# Side-chain requirements of a minibinder for a Cyanobium L,D-transpeptidase domain

A site built largely from loops poses a mixed chemical problem. Its exposed backbone groups offer hydrogen bonds, its aromatic rings and prolines offer nonpolar surface, and any polar group buried against it must pay for the water it gives up. The target here is an L,D-TPase catalytic domain-containing protein from an unclassified Cyanobium, and the binder is a 68-residue minibinder.

Target sequence: MVLDRSRRLLTVFENGRPLRRFPVAVGMPGWETPVGTFRVLEKTINPVWEHPQKGTHTPSGPANPLGSRWIGFHQDCQGRRGWDGEQMLDIKGCVVTGFHGTPYSWTVGRALSHGCVRLHDEDVREVFELVSLGTPVTVLP

Starting binder sequence: QKITPEEFANVIVEEPFPPEGAYESTKYQLEFISKELAKEVLKVLIRDTNSPAIKRVYKKLLKELENQ

The two are predicted to dock like this:
């Protein structure tokens, strides 16, 4: 599958031909979704969301910003970077990037995440059925 | 349906980020919503954040919006 960051568009291919296209949210300026060639590393139905600042766990449902599916494709433990308005920052620890759904449909199509790719929840369910572990993920600028 | 302050607060903190980047990333995200909603979102973030450094960032942003 191919993610076009500039168009905020995910294309899933079959036999070299576009099968489906989906609008997506991507990382905001300074927190861009990584460019490159990756593979699907993990797939999770109804992911539990761990609040990164409180450590609390939210089950799948309306209060869970990950929506109903998680499809992980990248982990970076060597300093993912963010922009603070004056300089690039190194983010400590490992950062995990993937596709996920959302209960908040109006956010899809915008560059407003910290790097993850957000789909309408019904769309991420379709992508989940179309891809497998090891499926190539190409991210274009 | 209209997004609530609690829902947008979850959008802001969906992924981990360093305290040093919180000001600019949060300020950018709040530009997608009205000033009135942004103030309410910041109040939720201040209430819910266990990080003193990030809480100071949210308080700063709220004060800036209130002083316009």
């Amino acid at each position: 599958m191919v993610l076009d960051r500039s168009r905020r568009l995910l294309t899933v291919f079959e036999n070299g031909r576009p099968l489906r296209r989906f609008p997506v949210a991507v990382g905001m300026p300074g927190w861009e979704t990584p460019v490159g060639t990756f593979r699907v590393l993990e797939k999770t139905i109804n992911p539990v969301w761990e609040h990164p600042q409180k450590g609390t766990h939210t089950p799948s449902g309306p209060a869970n910003p990950l929506g109903s599916r998680w499809i992980g494709f990248h982990q970076d433990c060597q300093g993912r970077r963010g922009w603070d308005g004056e300089q690039m920052l190194d983010i400590k620890g490992c950062v995990v990037t993937g596709f996920h759904g959302t209960p908040y449909s109006w956010t899809v199509g915008r560059a407003l995440s910290h790097g993850c790719v957000r789909l309408h929840d019904e769309d991420v369910r379709e992508v989940f059925e179309l891809v497998s572990l090891g499926t190539p993920v190409t991210v274009l600028p | 349906q209209k997004i609530t302050p609690e829902e947008f607060a979850n959008v802001i903190v969906e992924e981990p980020f360093p305290p040093e980047g919180a000001y600019e990333s949060t300020k950018y995200q709040l530009e997608f919503i009205s000033k009135e909603l942004a103030k309410e979102v910041l109040k939720v973030l201040i209430r819910d954040t266990n990080s003193p450094a990030i809480k100071r960032v949210y308080k700063k942003l709220l004060k800036e919006l209130e002083n316009q």

All structures are modeled, and the effects on binding are estimates drawn from them that no experiment has tested. Each design is made from the incumbent, the best design so far, and compared with it. Substitutions always refer to the binder.

At the start, the binder's first helix lies against target Y104, W106 and W49. The following loop reaches target H114 through C116, the second helix covers target M28 and L112, and the last two helices meet target Q53 and K54.

## The first helix, the following loop and outlying contacts

The first design combines V13→L in the first helix with F32→W in the second, and is predicted to impair binding. In the incumbent, V13 rests against target W49, H51 and Q53, and F32 against target W106, R110 and L112. Both replacements are larger and may crowd these surfaces, but the design yields no reliable pose in which to check.

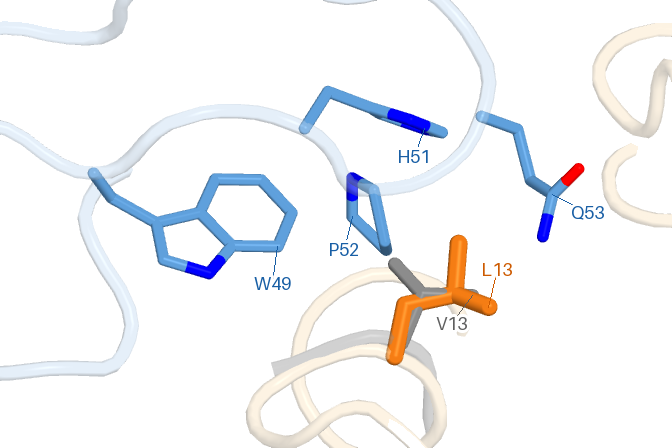
V13→L beside target W49, H51, P52 and Q53, with the old side chain in gray, the new one in orange and target residues in blue. These views use one predicted model apiece and draw its polar contacts as dashes; the description keeps to bonds found in a majority of the models.

E7→V, in the first helix, is predicted to improve binding and gives a new incumbent. Both side chains lie against target Y104, but valine probably suits the ring better because it brings no charge to desolvate. In the loop, binder F17 and P18 also gain contact with target W31.

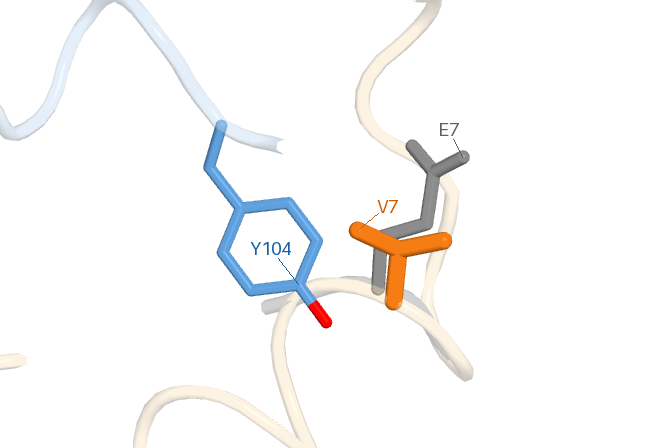
E7→V beside target Y104.

F17→L and T49→N, both in loops, bring a large predicted loss. F17 had packed against target W31 and H114, while T49 hydrogen-bonded to target Q53. Leucine lacks a flat aromatic face and asparagine alters the hydrogen-bond geometry. With no dependable pose, either could be responsible.

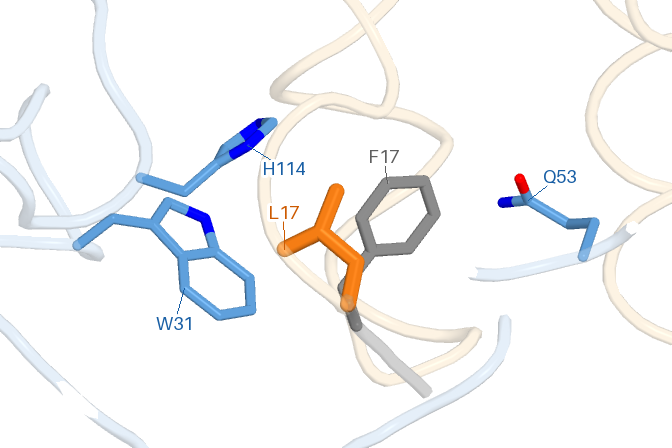
F17→L with target W31, Q53 and H114.

The design with E14→A in the loop and D48→E in the third helix is a better predicted binder, and both substitutions are carried forward. Alanine keeps the backbone hydrogen bond to target W49 and the packing on P65, but gives up a hydrogen bond to target H100 and a salt bridge to R118. Binder E15 now pairs with that arginine, so two adjacent acids may have been redundant. E48 preserves the salt bridge to target K54. Neither substitution can be credited alone.

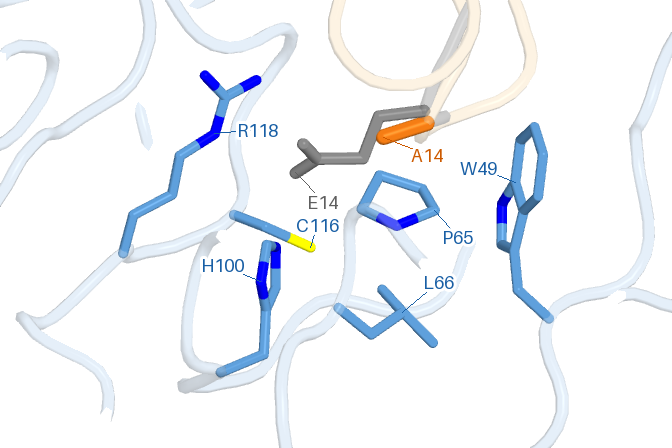
E14→A with target W49, P65, H100 and R118.

## Packing and backbone recognition across the interface

A predicted loss follows F32→I together with I54→L in the fourth helix. I32 still touches target W106, R110 and L112, and L54 still touches target Q53, so their contacts offer little explanation. Isoleucine may cover the surface less well than a ring does, and elsewhere the salt bridge from binder E15 to target R118 disappears.

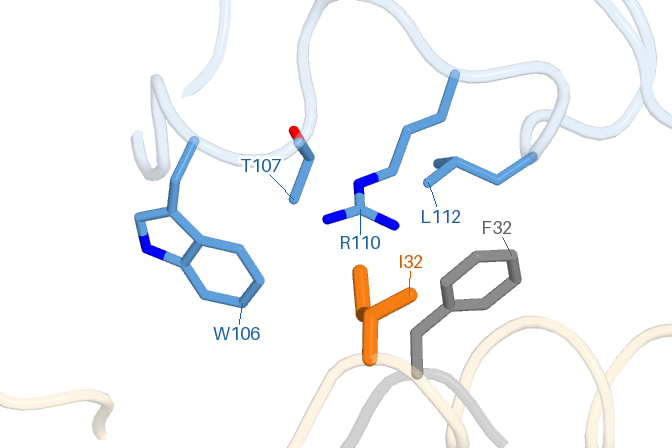
F32→I with target W106, R110 and L112.

E15→L with I54→V is predicted to impair binding severely. In the incumbent, E15 hydrogen-bonds to the backbone of target H114, G115 and C116 and pairs with R118, which a leucine side chain cannot do. That is a plausible cause, although no trustworthy pose emerges and valine also shortens the side chain facing target Q53.

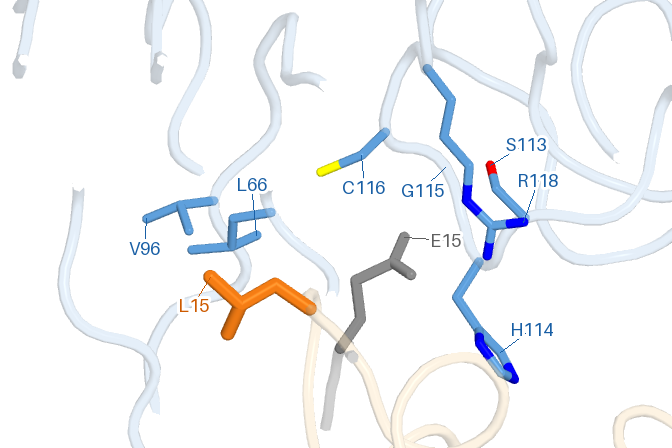
E15→L with target H114, G115, C116 and R118.

T4→F near the N terminus and F8→W in the first helix leave predicted binding about the same, and the incumbent stays. Position 4 bonds to target Y104 through its backbone, which phenylalanine retains. W8 keeps the packing on target Y104 and W106 and extends to T107, with no evident net benefit.

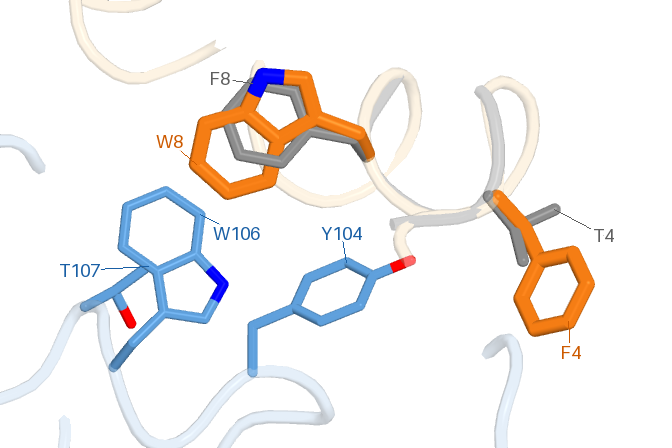
F8→W and T4→F with target Y104, W106 and T107.

Combining P18→I in the loop with E48→Y gives a much poorer predicted binder. Proline lay against target W31 and I91, whereas isoleucine leaves W31 for R80. Y48 touches target K54 but cannot form a salt bridge. Binder E15 also loses its bonds to the backbone of target G115 and C116, suggesting that proline's rigidity may help position the loop.

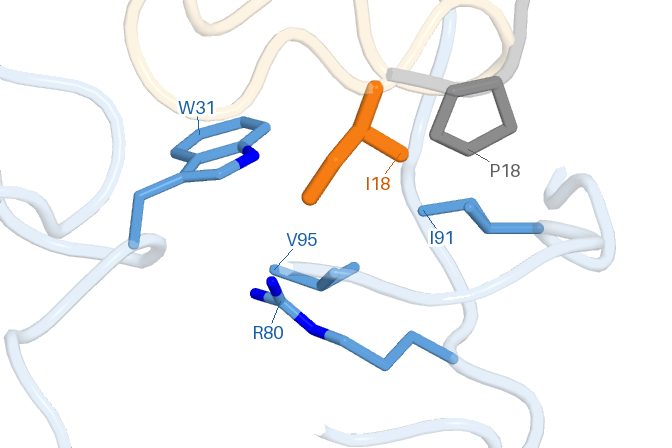
P18→I with target W31, R80 and I91, the old binder being laid onto the new pose.

## The second helix and the contacts on either side

E20→D, in the second helix, produces a large predicted loss on its own. Glutamate reached target L89, while the shorter aspartate only grazes target G82 and W83. The charge is unchanged, so reach or local conformation probably matters. Binder E15 also loses its bond to the backbone of target H114.

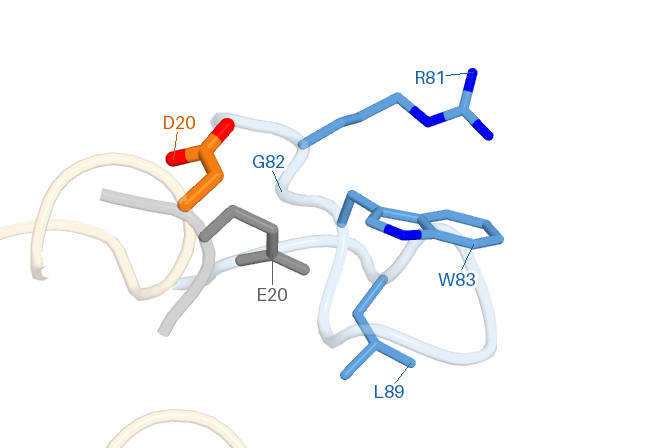
E20→D with target G82, W83 and L89.

V13→A with E48→V is predicted to weaken binding sharply. V13 had packed against target W49, H51, P52 and Q53, and alanine barely reaches this surface. V48 gives up the salt bridge to target K54, while binder T49 and N50 lose hydrogen bonds to target Q53. Both the smaller and the larger residue at position 13 accompany losses, which suggests a close fit, though neither is tested alone.

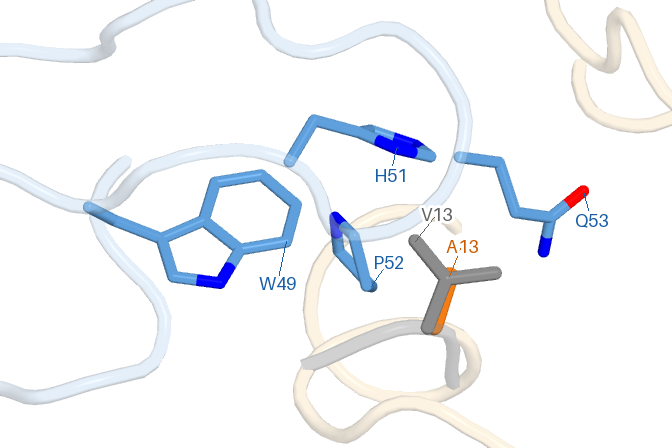
V13→A with target W49, H51, P52 and Q53.

The pairing of V7→I and F8→W is a poorer predicted binder. I7 adds target P62 to valine's contacts with A63, P103 and Y104, and W8 again reaches target T107. Because W8 was tolerated alongside F4, suspicion falls on isoleucine or on the combined bulk. More distantly, binder E15 loses its bond to the backbone of target G115.

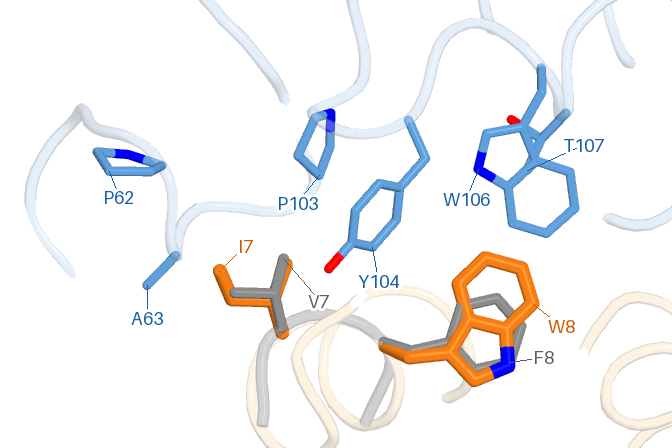
V7→I and F8→W with target P62, A63, P103, Y104, W106 and T107.

E24→Y in the second helix and I54→H yield a predicted gain, and this design becomes the incumbent. E24 had lain against target D84, an acid beside an acid. Tyrosine removes that likely repulsion, spreads over target W31, W83, D84 and G85, and hydrogen-bonds to the backbone of P29. H54 packs on target Q53 as isoleucine did. The contacts point toward Y24, but the two effects are not separated. The gain comes despite the loss of the salt bridge between binder E15 and target R118.

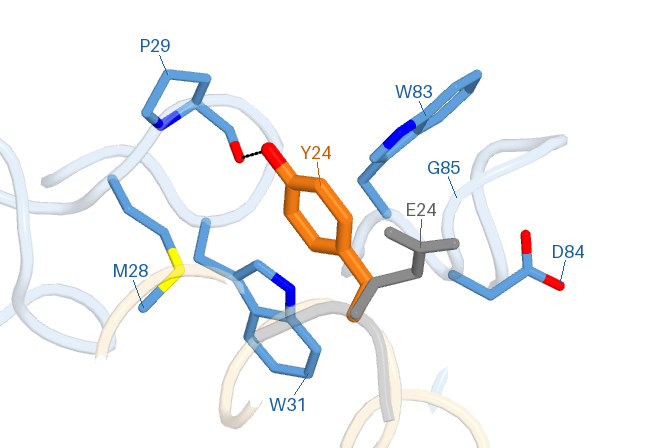
E24→Y with target P29, W31, W83, D84 and G85.

E15→K alone is predicted to impair binding greatly. Lysine still touches target H114 and C116, but its hydrogen bonds go to target T97 and the backbone of V96, abandoning the backbone of H114, G115 and C116. That stretch probably presents amide NH groups, which a carboxylate can engage and neither lysine nor leucine can.

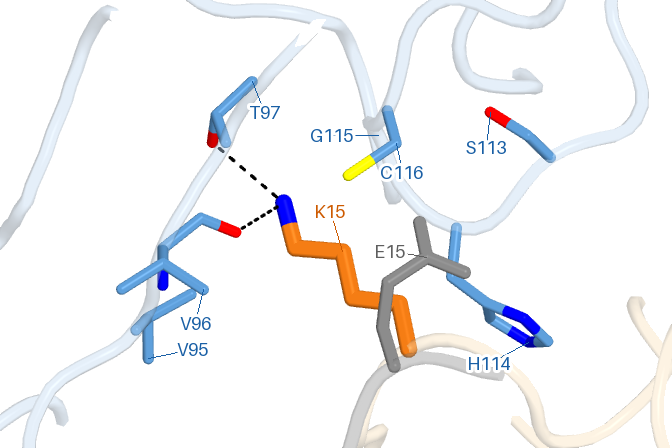
E15→K with target V96, T97, H114, G115 and C116.

A large predicted loss accompanies V7→Y with H54→D. Tyrosine retains only target Y104 from valine's contacts, and binder Q1 and V11 lose their interactions with target P103, as though the ring displaces this end of the binder. D54 scarcely meets target Q53. Binder E15 regains its salt bridge to target R118, which is evidently not enough to compensate.

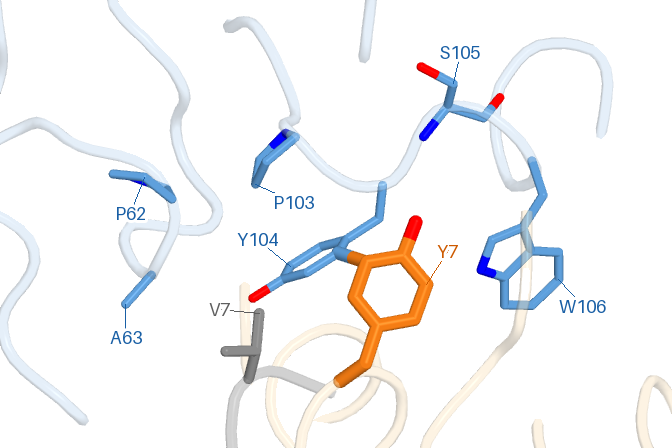
V7→Y with target A63, P103 and Y104.

Q1→W at the N terminus with Y24→V makes a far poorer predicted binder. Tryptophan loses glutamine's hydrogen bond to the backbone of target P103 and only brushes Y104. Valine has no persistent target contact, forfeiting tyrosine's bond to target P29 and its packing around W31 and W83. Position 24 seems to need reach as well as neutrality, although Q1→W may share the blame.

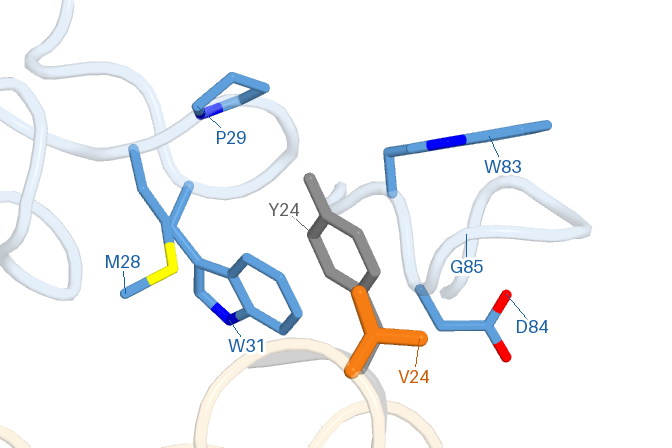
Y24→V with target P29, W31, W83, D84 and G85.

For S25→P, in the second helix, the predicted loss is also large. Serine sits against target M28, W31 and H114 and hydrogen-bonds to H114. Proline removes both the hydroxyl and the backbone NH and may distort the helix, but no credible pose is available to distinguish these effects.

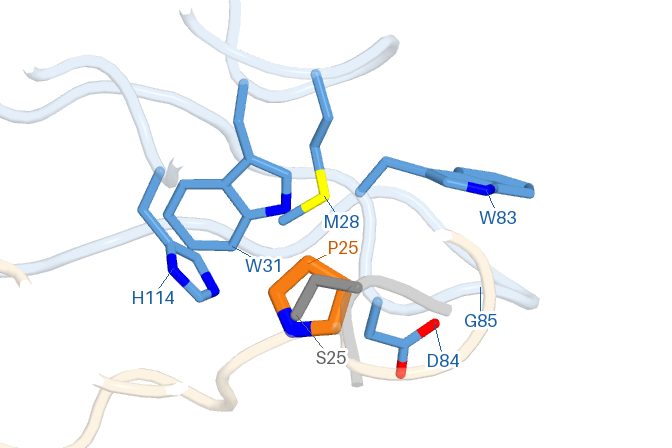
S25→P with target M28, W31 and H114.

## The surfaces around target Y104 and Q53

V7→L with Y58→H in the fourth helix is predicted to impair binding substantially. L7 touches the same target residues as valine, A63, P103 and Y104. The shorter H58 loses tyrosine's hydrogen bond to target Q53 and hardly touches it. This is the more visible defect, though every design that enlarges V7 is a predicted loss, so leucine may contribute.

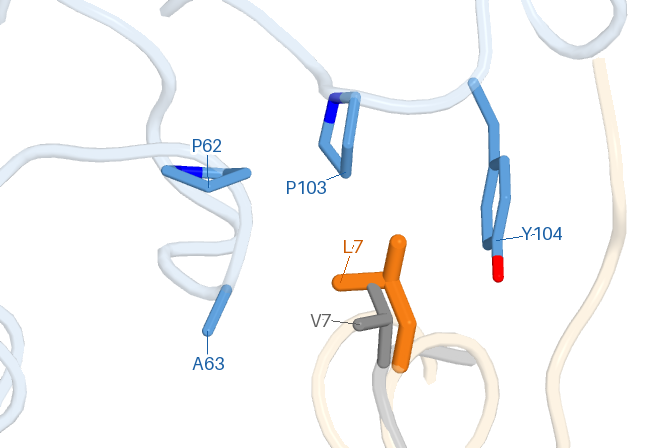
V7→L with target A63, P103 and Y104.

With I3→T near the N terminus and V11→L in the first helix, predicted binding is essentially unchanged and the incumbent is kept. T3 stays against target Y104 and exchanges packing on W106 for a hydrogen bond. L11 adds target P65 to the contacts with P103 and Y104, and its backbone bonds to target R118. These changes may be minor or may offset each other.

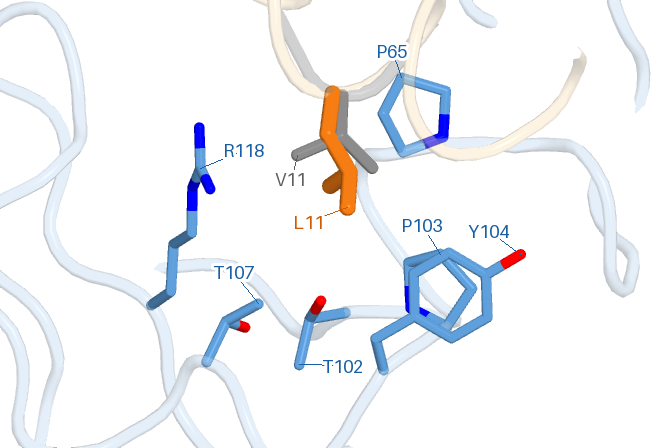
V11→L with target P65, P103, Y104 and R118.

V11→I likewise makes no appreciable difference to predicted binding and is not adopted. Isoleucine lies against target P103 and Y104 just as valine does. Together with the leucine variant, this suggests that the position has room for an extra carbon but gains little from it.

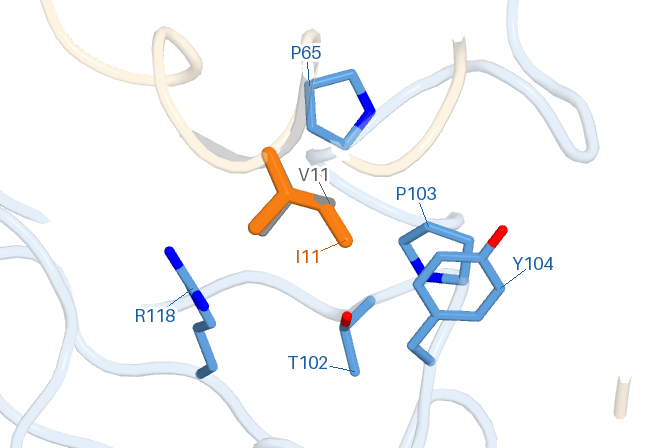
V11→I with target P103 and Y104.

## What the target favors

The best design carries E7→V, E14→A, E24→Y, D48→E and I54→H. It is a far better predicted binder than the starting design, and its interface is modeled with confidence.

Final binder sequence: QKITPEVFANVIVAEPFPPEGAYYSTKYQLEFISKELAKEVLKVLIRETNSPAHKRVYKKLLKELENQ

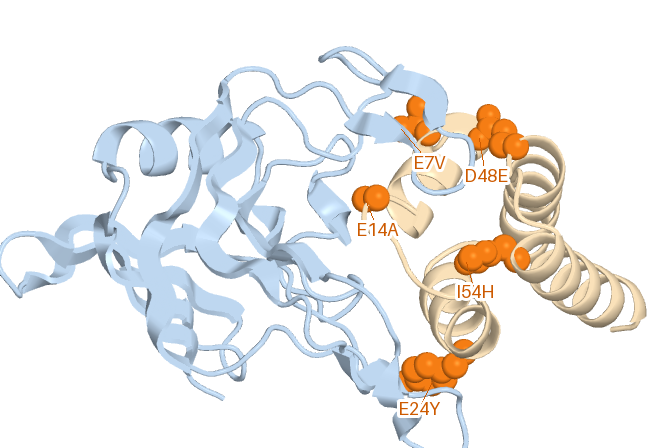
The final complex, with the target in pale blue, the binder in pale orange and side chains that differ from the start as orange spheres.

The predictions favor glutamate at binder position 15, bonded to the backbone of target H114, G115 and C116. These bonds appear more important than its salt bridge to target R118, and the neighboring position 14 can be alanine. Around target W31, the favored binder residues are an aromatic F17, a rigid P18, a long Y24 and a small hydrogen-bonding S25.

Along the first helix, the predictions favor compact valines at positions 7 and 13, facing target Y104 and W49 respectively, while positions 8 and 11 appear to tolerate somewhat more bulk. Binder F32 remains the preferred residue against target W106 and L112, and binder T49, H54 and Y58 hold target Q53. An acid is favored at position 48, although E48 has no steady contact in the final model. Many of these preferences rest on paired substitutions and are tentative.

The clearest predicted penalties come from lysine at binder position 15, proline at 25 and shortening of E20 to aspartate. The predictions also argue against returning a charge to position 7, enlarging V7, and shortening the tyrosines at 24 and 58.